Our target is a BspA family leucine-rich repeat surface protein from Campylobacter, possibly a single domain of it: MLQSDFKGLKYWDVSNVKSMTSMFEGCENFNQDLSSWDISKVKNMDFMFENCVNFNQDLSNWDTSKVDYMHKMFRNCHKLDKSIAQKWKLDQDYLF

Our starting minibinder is: MFSLDPDELETVQSSLDQLDALAELYEKGNGEDFDAAFEKIFRSALERTRRNLEIAYESARRQ

Folding the sequences together gives this model.
């Protein structure tokens, strides 16, 4: 585990967060496992991981059915498996 | 009179909502690594907010 990573980040209580727009945009070395986050109130994830070029964490367990906006959420996430679009029943060009 | 572009206003509102959410999260934060991780996330949100406000201001100023 890298000494500079954000290990505590996955334990953050985000259950009342309504917008994660651009939250990690441009964080090129960001690669934290956020699969445990409670995103049930999030409505907007536009560009959330845009330009996270090293991001490859599996977020397919997130229930995104209540999220209104996810435009280019993973744009330039070159290491992320694009099959997540199918798992969320979304257009790959919408997310990437 | 000045009028604001509705789309630009919506992006400003989204930025403000993000800052409100992060401020609430900060009140609950603790742990050894929290301050450093939060600072990076909050700085990104501030930069996004500043950028969106500048766009809206320049657009309104041209009218």
């Amino acid at each position: 585990m890298l000494q500079s990573d954000f290990k505590g980040l996955k334990y953050w209580d985000v259950s009342n967060v309504k917008s994660m727009t651009s939250m990690f945009e441009g964080c090129e070395n960001f690669n934290q496992d956020l699969s445990s986050w409670d995103i049930s109130k999030v409505k907007n994830m536009d560009f959330m991981f845009e330009n996270c070029v090293n991001f490859n964490q599996d977020l397919s367990n997130w229930d995104t059915s209540k999220v209104d906006y996810m435009h280019k959420m993973f744009r330039n996430c070159h290491k992320l498996d694009k099959s997540i679009a199918q798992k969320w029943k979304l257009d790959q060009d919408y997310l990437f | 009179m000045f009028s604001l572009d509705p789309d630009e206003l919506e992006t400003v509102q989204s930025s403000l909502d993000q800052l409100d959410a992060l401020a609430e999260l900060y009140e609950k934060g603790n742990g050894e690594d929290f301050d450093a991780a939060f600072e990076k996330i909050f700085r990104s949100a501030l930069e996004r907010t500043r950028r969106n406000l500048e766009i809206a201001y320049e657009s309104a100023r041209r009218q």

The structures and binding effects here are all computed predictions, and experiments might show something different.

We begin with E10R+T11R+Q18A, on the binder's first helix. With these mutations, the binder is predicted to bind more tightly, and we keep them. The starting design has no reliable placement on the target, but this mutant does. Its Arg11 forms salt bridges with the target's Glu25 and Glu50 and rests on Phe47, although the target's like-charged Arg75 is nearby. Binder Arg10 grazes the target's Asp46 and Phe47, and Ala18 grazes target Thr21. Positive charge plausibly suits this acidic patch, but we cannot divide the credit among the mutations.

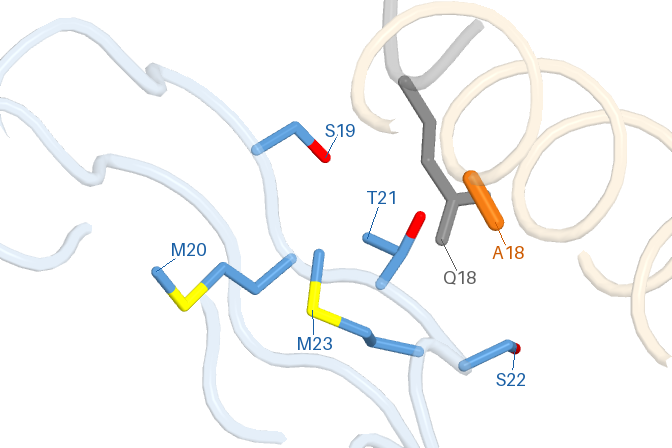
Q18A is shown beside target Ser19, Thr21 and Ser22, with the old side chain gray, the new one orange and target residues blue. Throughout, dashed lines are the polar contacts of just the one model drawn; only those that persist from model to model count as bonds in the text.

If we now make R43S, on the second helix, the binder is expected to bind more strongly, so the serine stays. Neither arginine nor serine keeps up any contact with the target here, which leaves the gain unexplained.

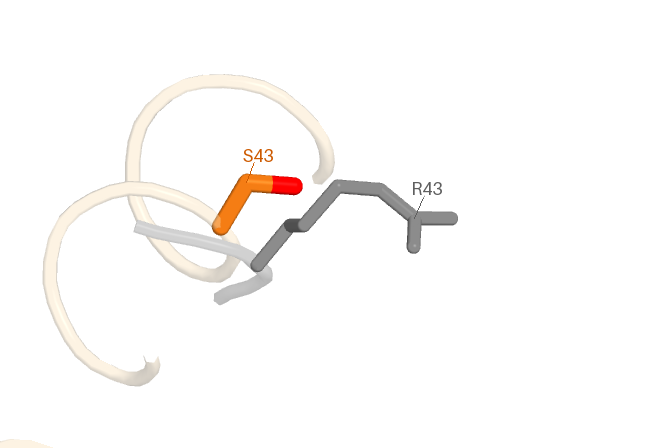
R43S is shown, with no target residue near enough to draw.

Next comes A18P+L22F+I41R. Judged against the best design so far, this mutant's predicted hold is far looser, and we discard it. Before the change, binder Ala18 lies against target Ser22, Leu22 has no lasting partner, and Ile41 nestles among the target's Phe6, Leu9, Trp12 and Phe24. Afterwards, the binder cannot be placed with confidence. Burying an arginine in that hydrophobic cluster should be costly, and proline tends to break a helix, so either could be responsible.

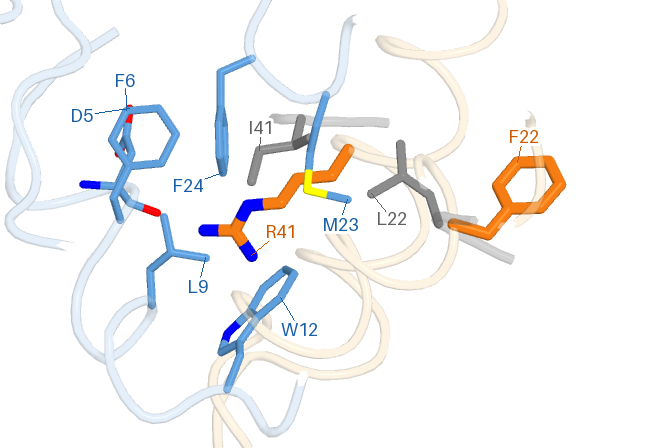
I41R and L22F are overlaid on the earlier pose, with target Phe6, Leu9, Trp12 and Phe24.

The D33S+F34K+R48M mutant's computed affinity sinks far below that of the best design so far. Binder Asp33 normally leans on target Lys7, and Phe34 on target Trp12. Binder Arg48 hydrogen-bonds to the backbone of the target's Ser22 and Glu25 and pairs with that glutamate's charge. The mutant has no dependable binding mode. Lysine may be a poor substitute for an aromatic ring beside tryptophan, though the other mutations could contribute.

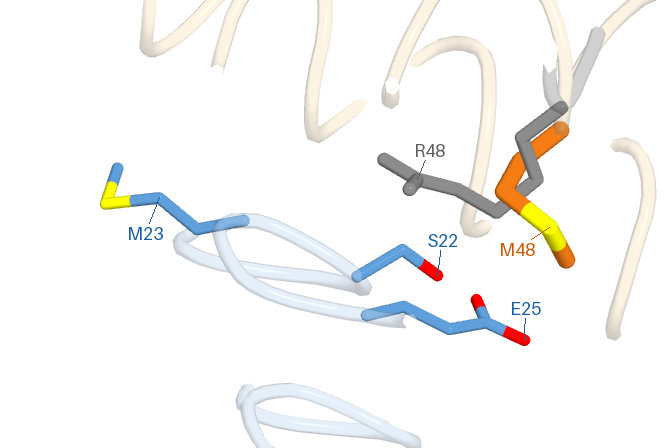
R48M is shown with target Ser22, Met23 and Glu25.

With R11A+F38L+R48K, the modelled binder holds the target much less firmly, again without a settled position. Alanine cannot make the salt bridges of binder Arg11, leucine removes the ring that Phe38 lays against target Trp12, and lysine offers fewer hydrogen-bond donors than Arg48. Both helices are disturbed at once, so we cannot tell which change matters most, and we keep none.

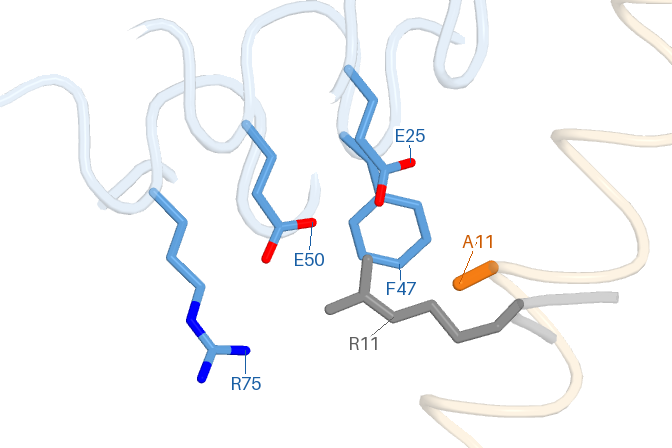
R11A is overlaid on the earlier pose, with target Glu25, Phe47, Glu50 and Arg75.

From what the model says, L22M+A37S+R48N likely diminishes binding greatly, and no convincing complex forms. In the design we retain, Leu22 has no regular target contact, while Ala37 sits against target Phe6, close enough for a backbone-to-backbone hydrogen bond with target Asp5. A polar serine may be unwelcome in that snug spot. Asparagine also removes the charge at binder position 48, so the cause remains open.

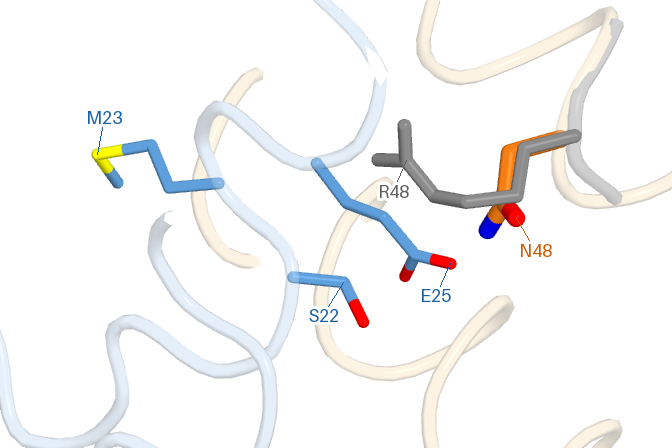
R48N is overlaid on the earlier pose, with target Ser22, Met23 and Glu25.

With A21D+L25I+N52R, the binder appears in the prediction to bind more tightly, and this becomes the best design so far. Where binder Ala21 only brushes the target, Asp21 rests on the target's Val17, hydrogen-bonds to the backbone of its Lys18 and Ser19, and forms a salt bridge with that lysine. Binder Ile25 keeps leucine's contacts with target Trp12 and Val17 but lets go of Val14, and position 52 has no stable partner before or after.

Elsewhere, binder Ser14 gains hydrogen bonds to target Ser19 and Asn44, and Glu24 gains one to target Asn16. Binder Arg10 and Arg11 both leave target Phe47, and Arg11 loses its bridge to target Glu25. The new polar network may well outweigh those losses.

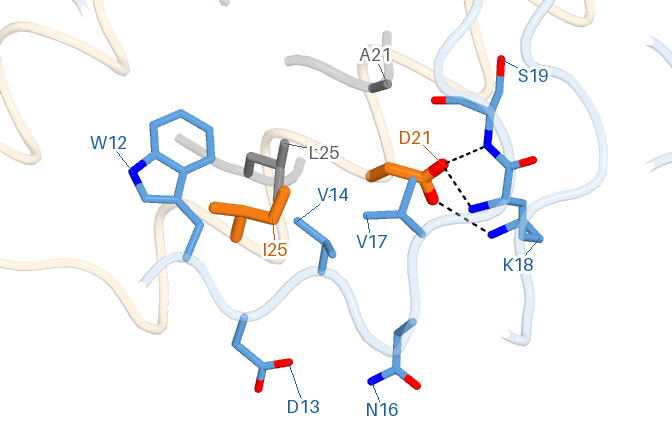
L25I and A21D are shown with target Trp12, Val14, Val17, Lys18 and Ser19.

If we add D17E+F34L+A37I, the binder is expected to bind far less strongly, so we leave these out. Its longer Glu17 does reach target Lys18 and Ser19, and its Leu34 still meets target Trp12. But binder positions 37 and 41 both lose target Phe6, Asp33 leaves target Lys7, and Glu24 loses its bond to target Asn16. One reading is that isoleucine is too bulky for position 37 and wedges the second helix away.

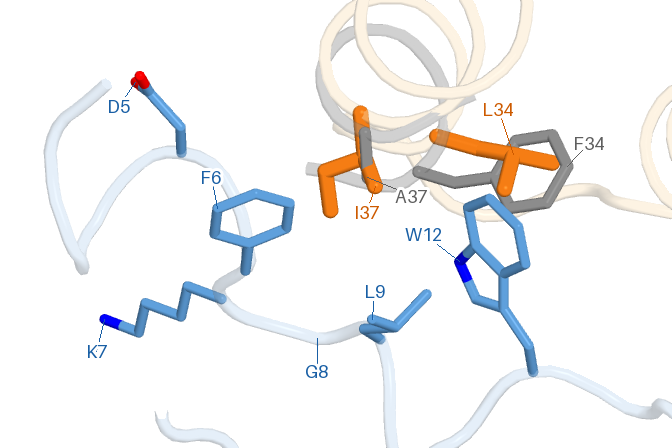
A37I and F34L are shown with target Asp5, Phe6, Lys7 and Trp12.

Against the best design so far, the I25A+F34L+K40R mutant's predicted hold is far looser, with no trustworthy docking arrangement. Binder Ile25 ordinarily covers target Trp12 and Val17, Phe34 meets the same tryptophan, and Lys40 merely skims target Met1. Trimming two hydrophobic side chains around one tryptophan seems the likeliest problem, although neither is tested alone.

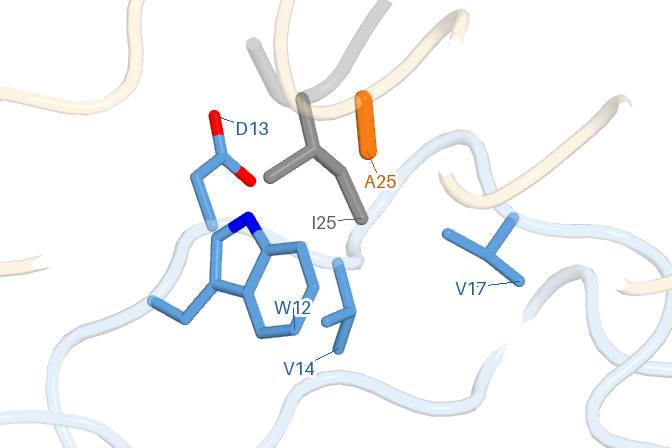
I25A is shown with target Trp12, Asp13, Val14 and Val17.

The E54A mutant's computed affinity probably stays level with the best design so far. This second-helix position has no persistent contact with the target as either glutamate or alanine, which fits a neutral result. We stay with Glu54.

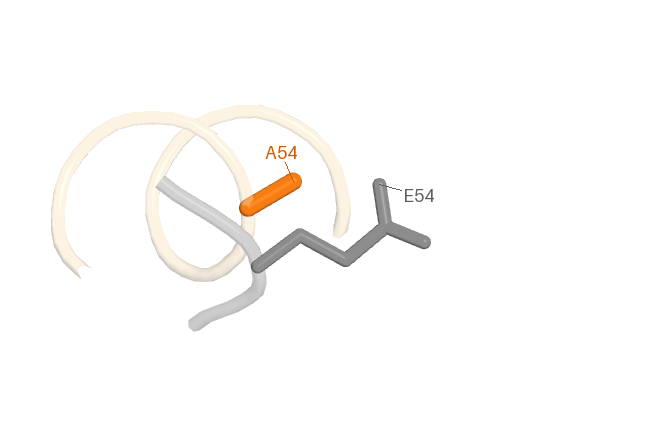
E54A is shown, with no target residue within drawing range.

With D21Y+L22F+I25K, the modelled binder holds the target much less firmly and no longer finds a clear position. Tyrosine replaces the carboxylate with which binder Asp21 engages target Lys18 and Ser19. Lysine puts a charge where Ile25 meets the target's hydrophobic Trp12 and Val17, and phenylalanine adds bulk where Leu22 just reaches that tryptophan. Any of these could hurt, and none goes forward.

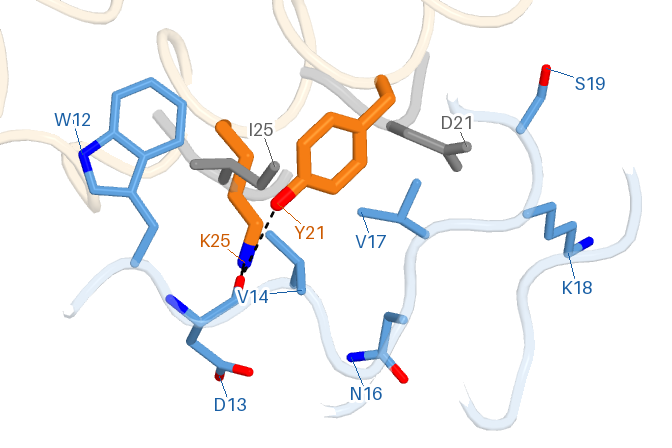
D21Y and I25K are shown with target Trp12, Val17, Lys18 and Ser19.

According to the model, A18G likely diminishes binding, so we keep the alanine. Binder Ala18 lightly contacts target Ser19 and Thr21, while glycine retains only the touch on Ser19. Glycine also makes a helix more flexible, so the methyl group may matter for the binder's shape as well as its fit.

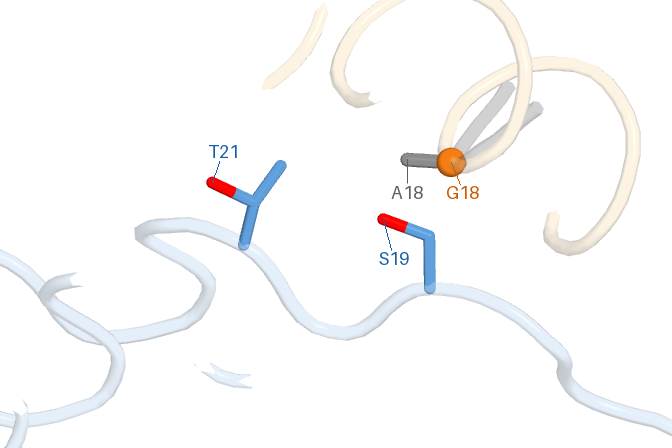
A18G is shown with target Ser19 and Thr21.

With D20Y, the binder is predicted to bind less tightly, and we pass it over. Binder Asp20 has a glancing contact with target Lys18, and tyrosine finds no steady partner. Other contacts appear, including a salt bridge from binder Asp33 to target Lys7, but Asp21 loses its bridge to target Lys18 and Glu24 its hydrogen bond to target Asn16. Negative charge near that lysine may help seat the first helix.

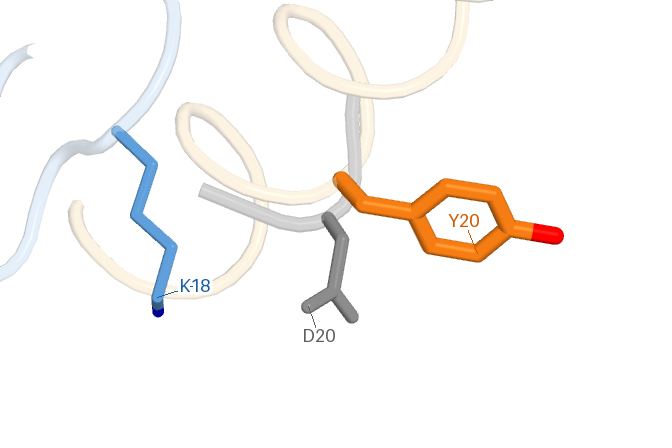
D20Y is shown with target Lys18.

If we make R48T alone, the binder is expected to bind more strongly, and we carry it forward. Threonine still lies against target Ser22, though without arginine's hydrogen bond to that backbone. Meanwhile, binder Arg51 gains a salt bridge with target Glu25, and Ile25 slips off target Val17. Perhaps the shorter side chain makes room for Arg51, a helical turn away. Arg48 is dispensable in this design, which cautions us against blaming its loss for the earlier setbacks.

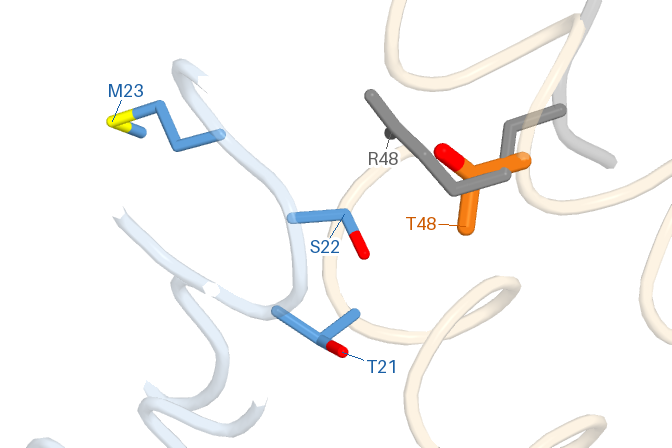
R48T is shown with target Thr21, Ser22 and Met23.

Judged against that design, the E8Q+S14A+F42L mutant's predicted hold is firmer, and we adopt all three mutations. Binder positions 8 and 42 have no sustained target contact before or after. Binder Ala14 gives up serine's hydrogen bond to target Asn44, keeps the backbone hydrogen bond with target Ser19, and settles against target Thr21. On the second helix, Arg52 now rests on that threonine and hydrogen-bonds to it and to target Ser22. A closer fit there could explain the gain, though no mutation is isolated.

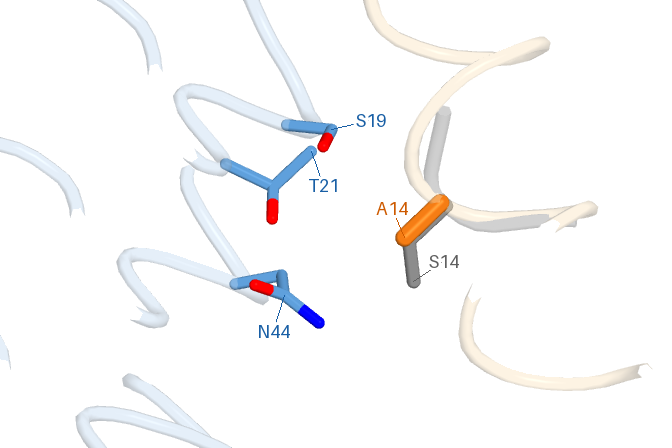
S14A is shown with target Ser19, Thr21 and Asn44.

The R10Q+A18I+I41V mutant's computed affinity falls far below the best design so far, and we set it aside. Binder Arg10 pairs with target Asp46 and lies on target Tyr69, whereas glutamine only grazes target Asn44. The larger Ile18 meets target Met20 and Met23 instead of Ser19. The smaller Val41 keeps target Phe6, Trp12 and Met23 but misses Phe24, and binder Arg52 no longer rests on target Thr21. Lost charge, extra bulk and an underfilled pocket may all contribute.

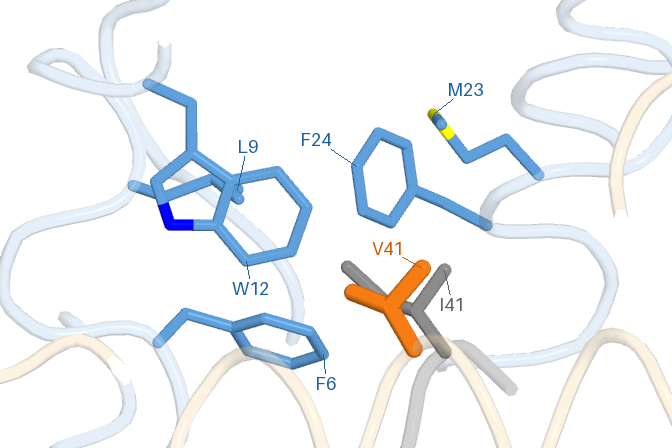
I41V is shown with target Phe6, Trp12, Met23 and Phe24.

With F38V, the modelled binder holds the target far less firmly, so phenylalanine stays. Binder Phe38 lies against target Trp12, and with valine there is no reliable complex at all. Here a single mutation is responsible. Valine probably cannot replace the ring's broad packing surface, and its branching is also less favorable in a helix.

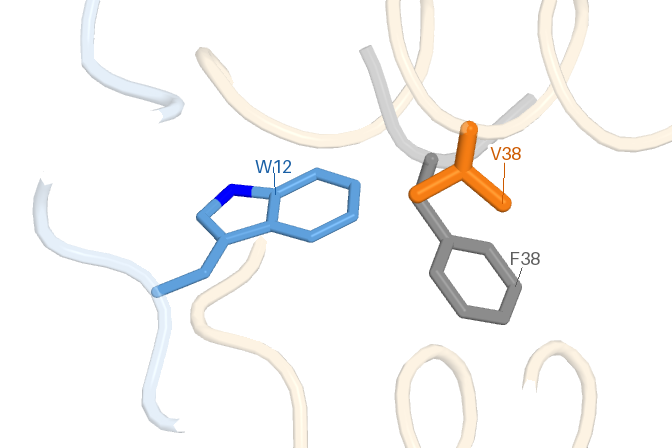
F38V is shown with target Trp12.

The best design overall therefore carries E8Q+E10R+T11R+S14A+Q18A+A21D+L25I+F42L+R43S+R48T+N52R. It is predicted to bind far better than the starting design, through a confidently modelled interface.

Its sequence is: MFSLDPDQLRRVQASLDALDDLAEIYEKGNGEDFDAAFEKILSSALETTRRRLEIAYESARRQ

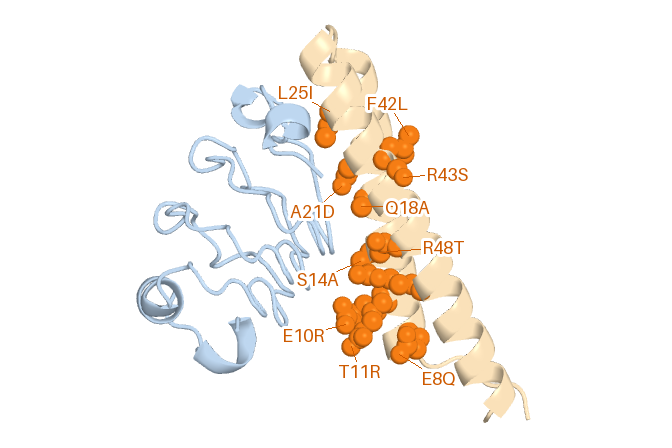
The whole final complex shows the target in pale blue and the binder in pale orange, with side chains that differ from the start as orange spheres.

So what does this target want? The predictions favor a hydrophobic cradle for its Trp12, built from the binder's Ile25, Phe34, Ala37, Phe38 and Ile41. Within it, they favor an aromatic ring at 38, a small side chain at 37, and enough nonpolar bulk at 41 to reach target Phe24. Only position 38 is tested alone, so that preference is the clearest.

Along the binder's first helix, they favor alanines at 14 and 18, aspartate at 20, and Asp21 and Glu24 hydrogen-bonding to the target's Asn16 to Ser19 loop. Complementary charges surround these, with binder Arg10, Lys28 and Arg51 meeting target Asp46, Asp13 and Glu25, respectively. A compact Thr48 and a hydrogen-bonding Arg52 suit the area around target Ser22. The changes to avoid, judging mostly from combined mutations, are charged or smaller side chains in the hydrophobic cradle, and glycine, proline or extra bulk where the binder's alanines lie close to the target.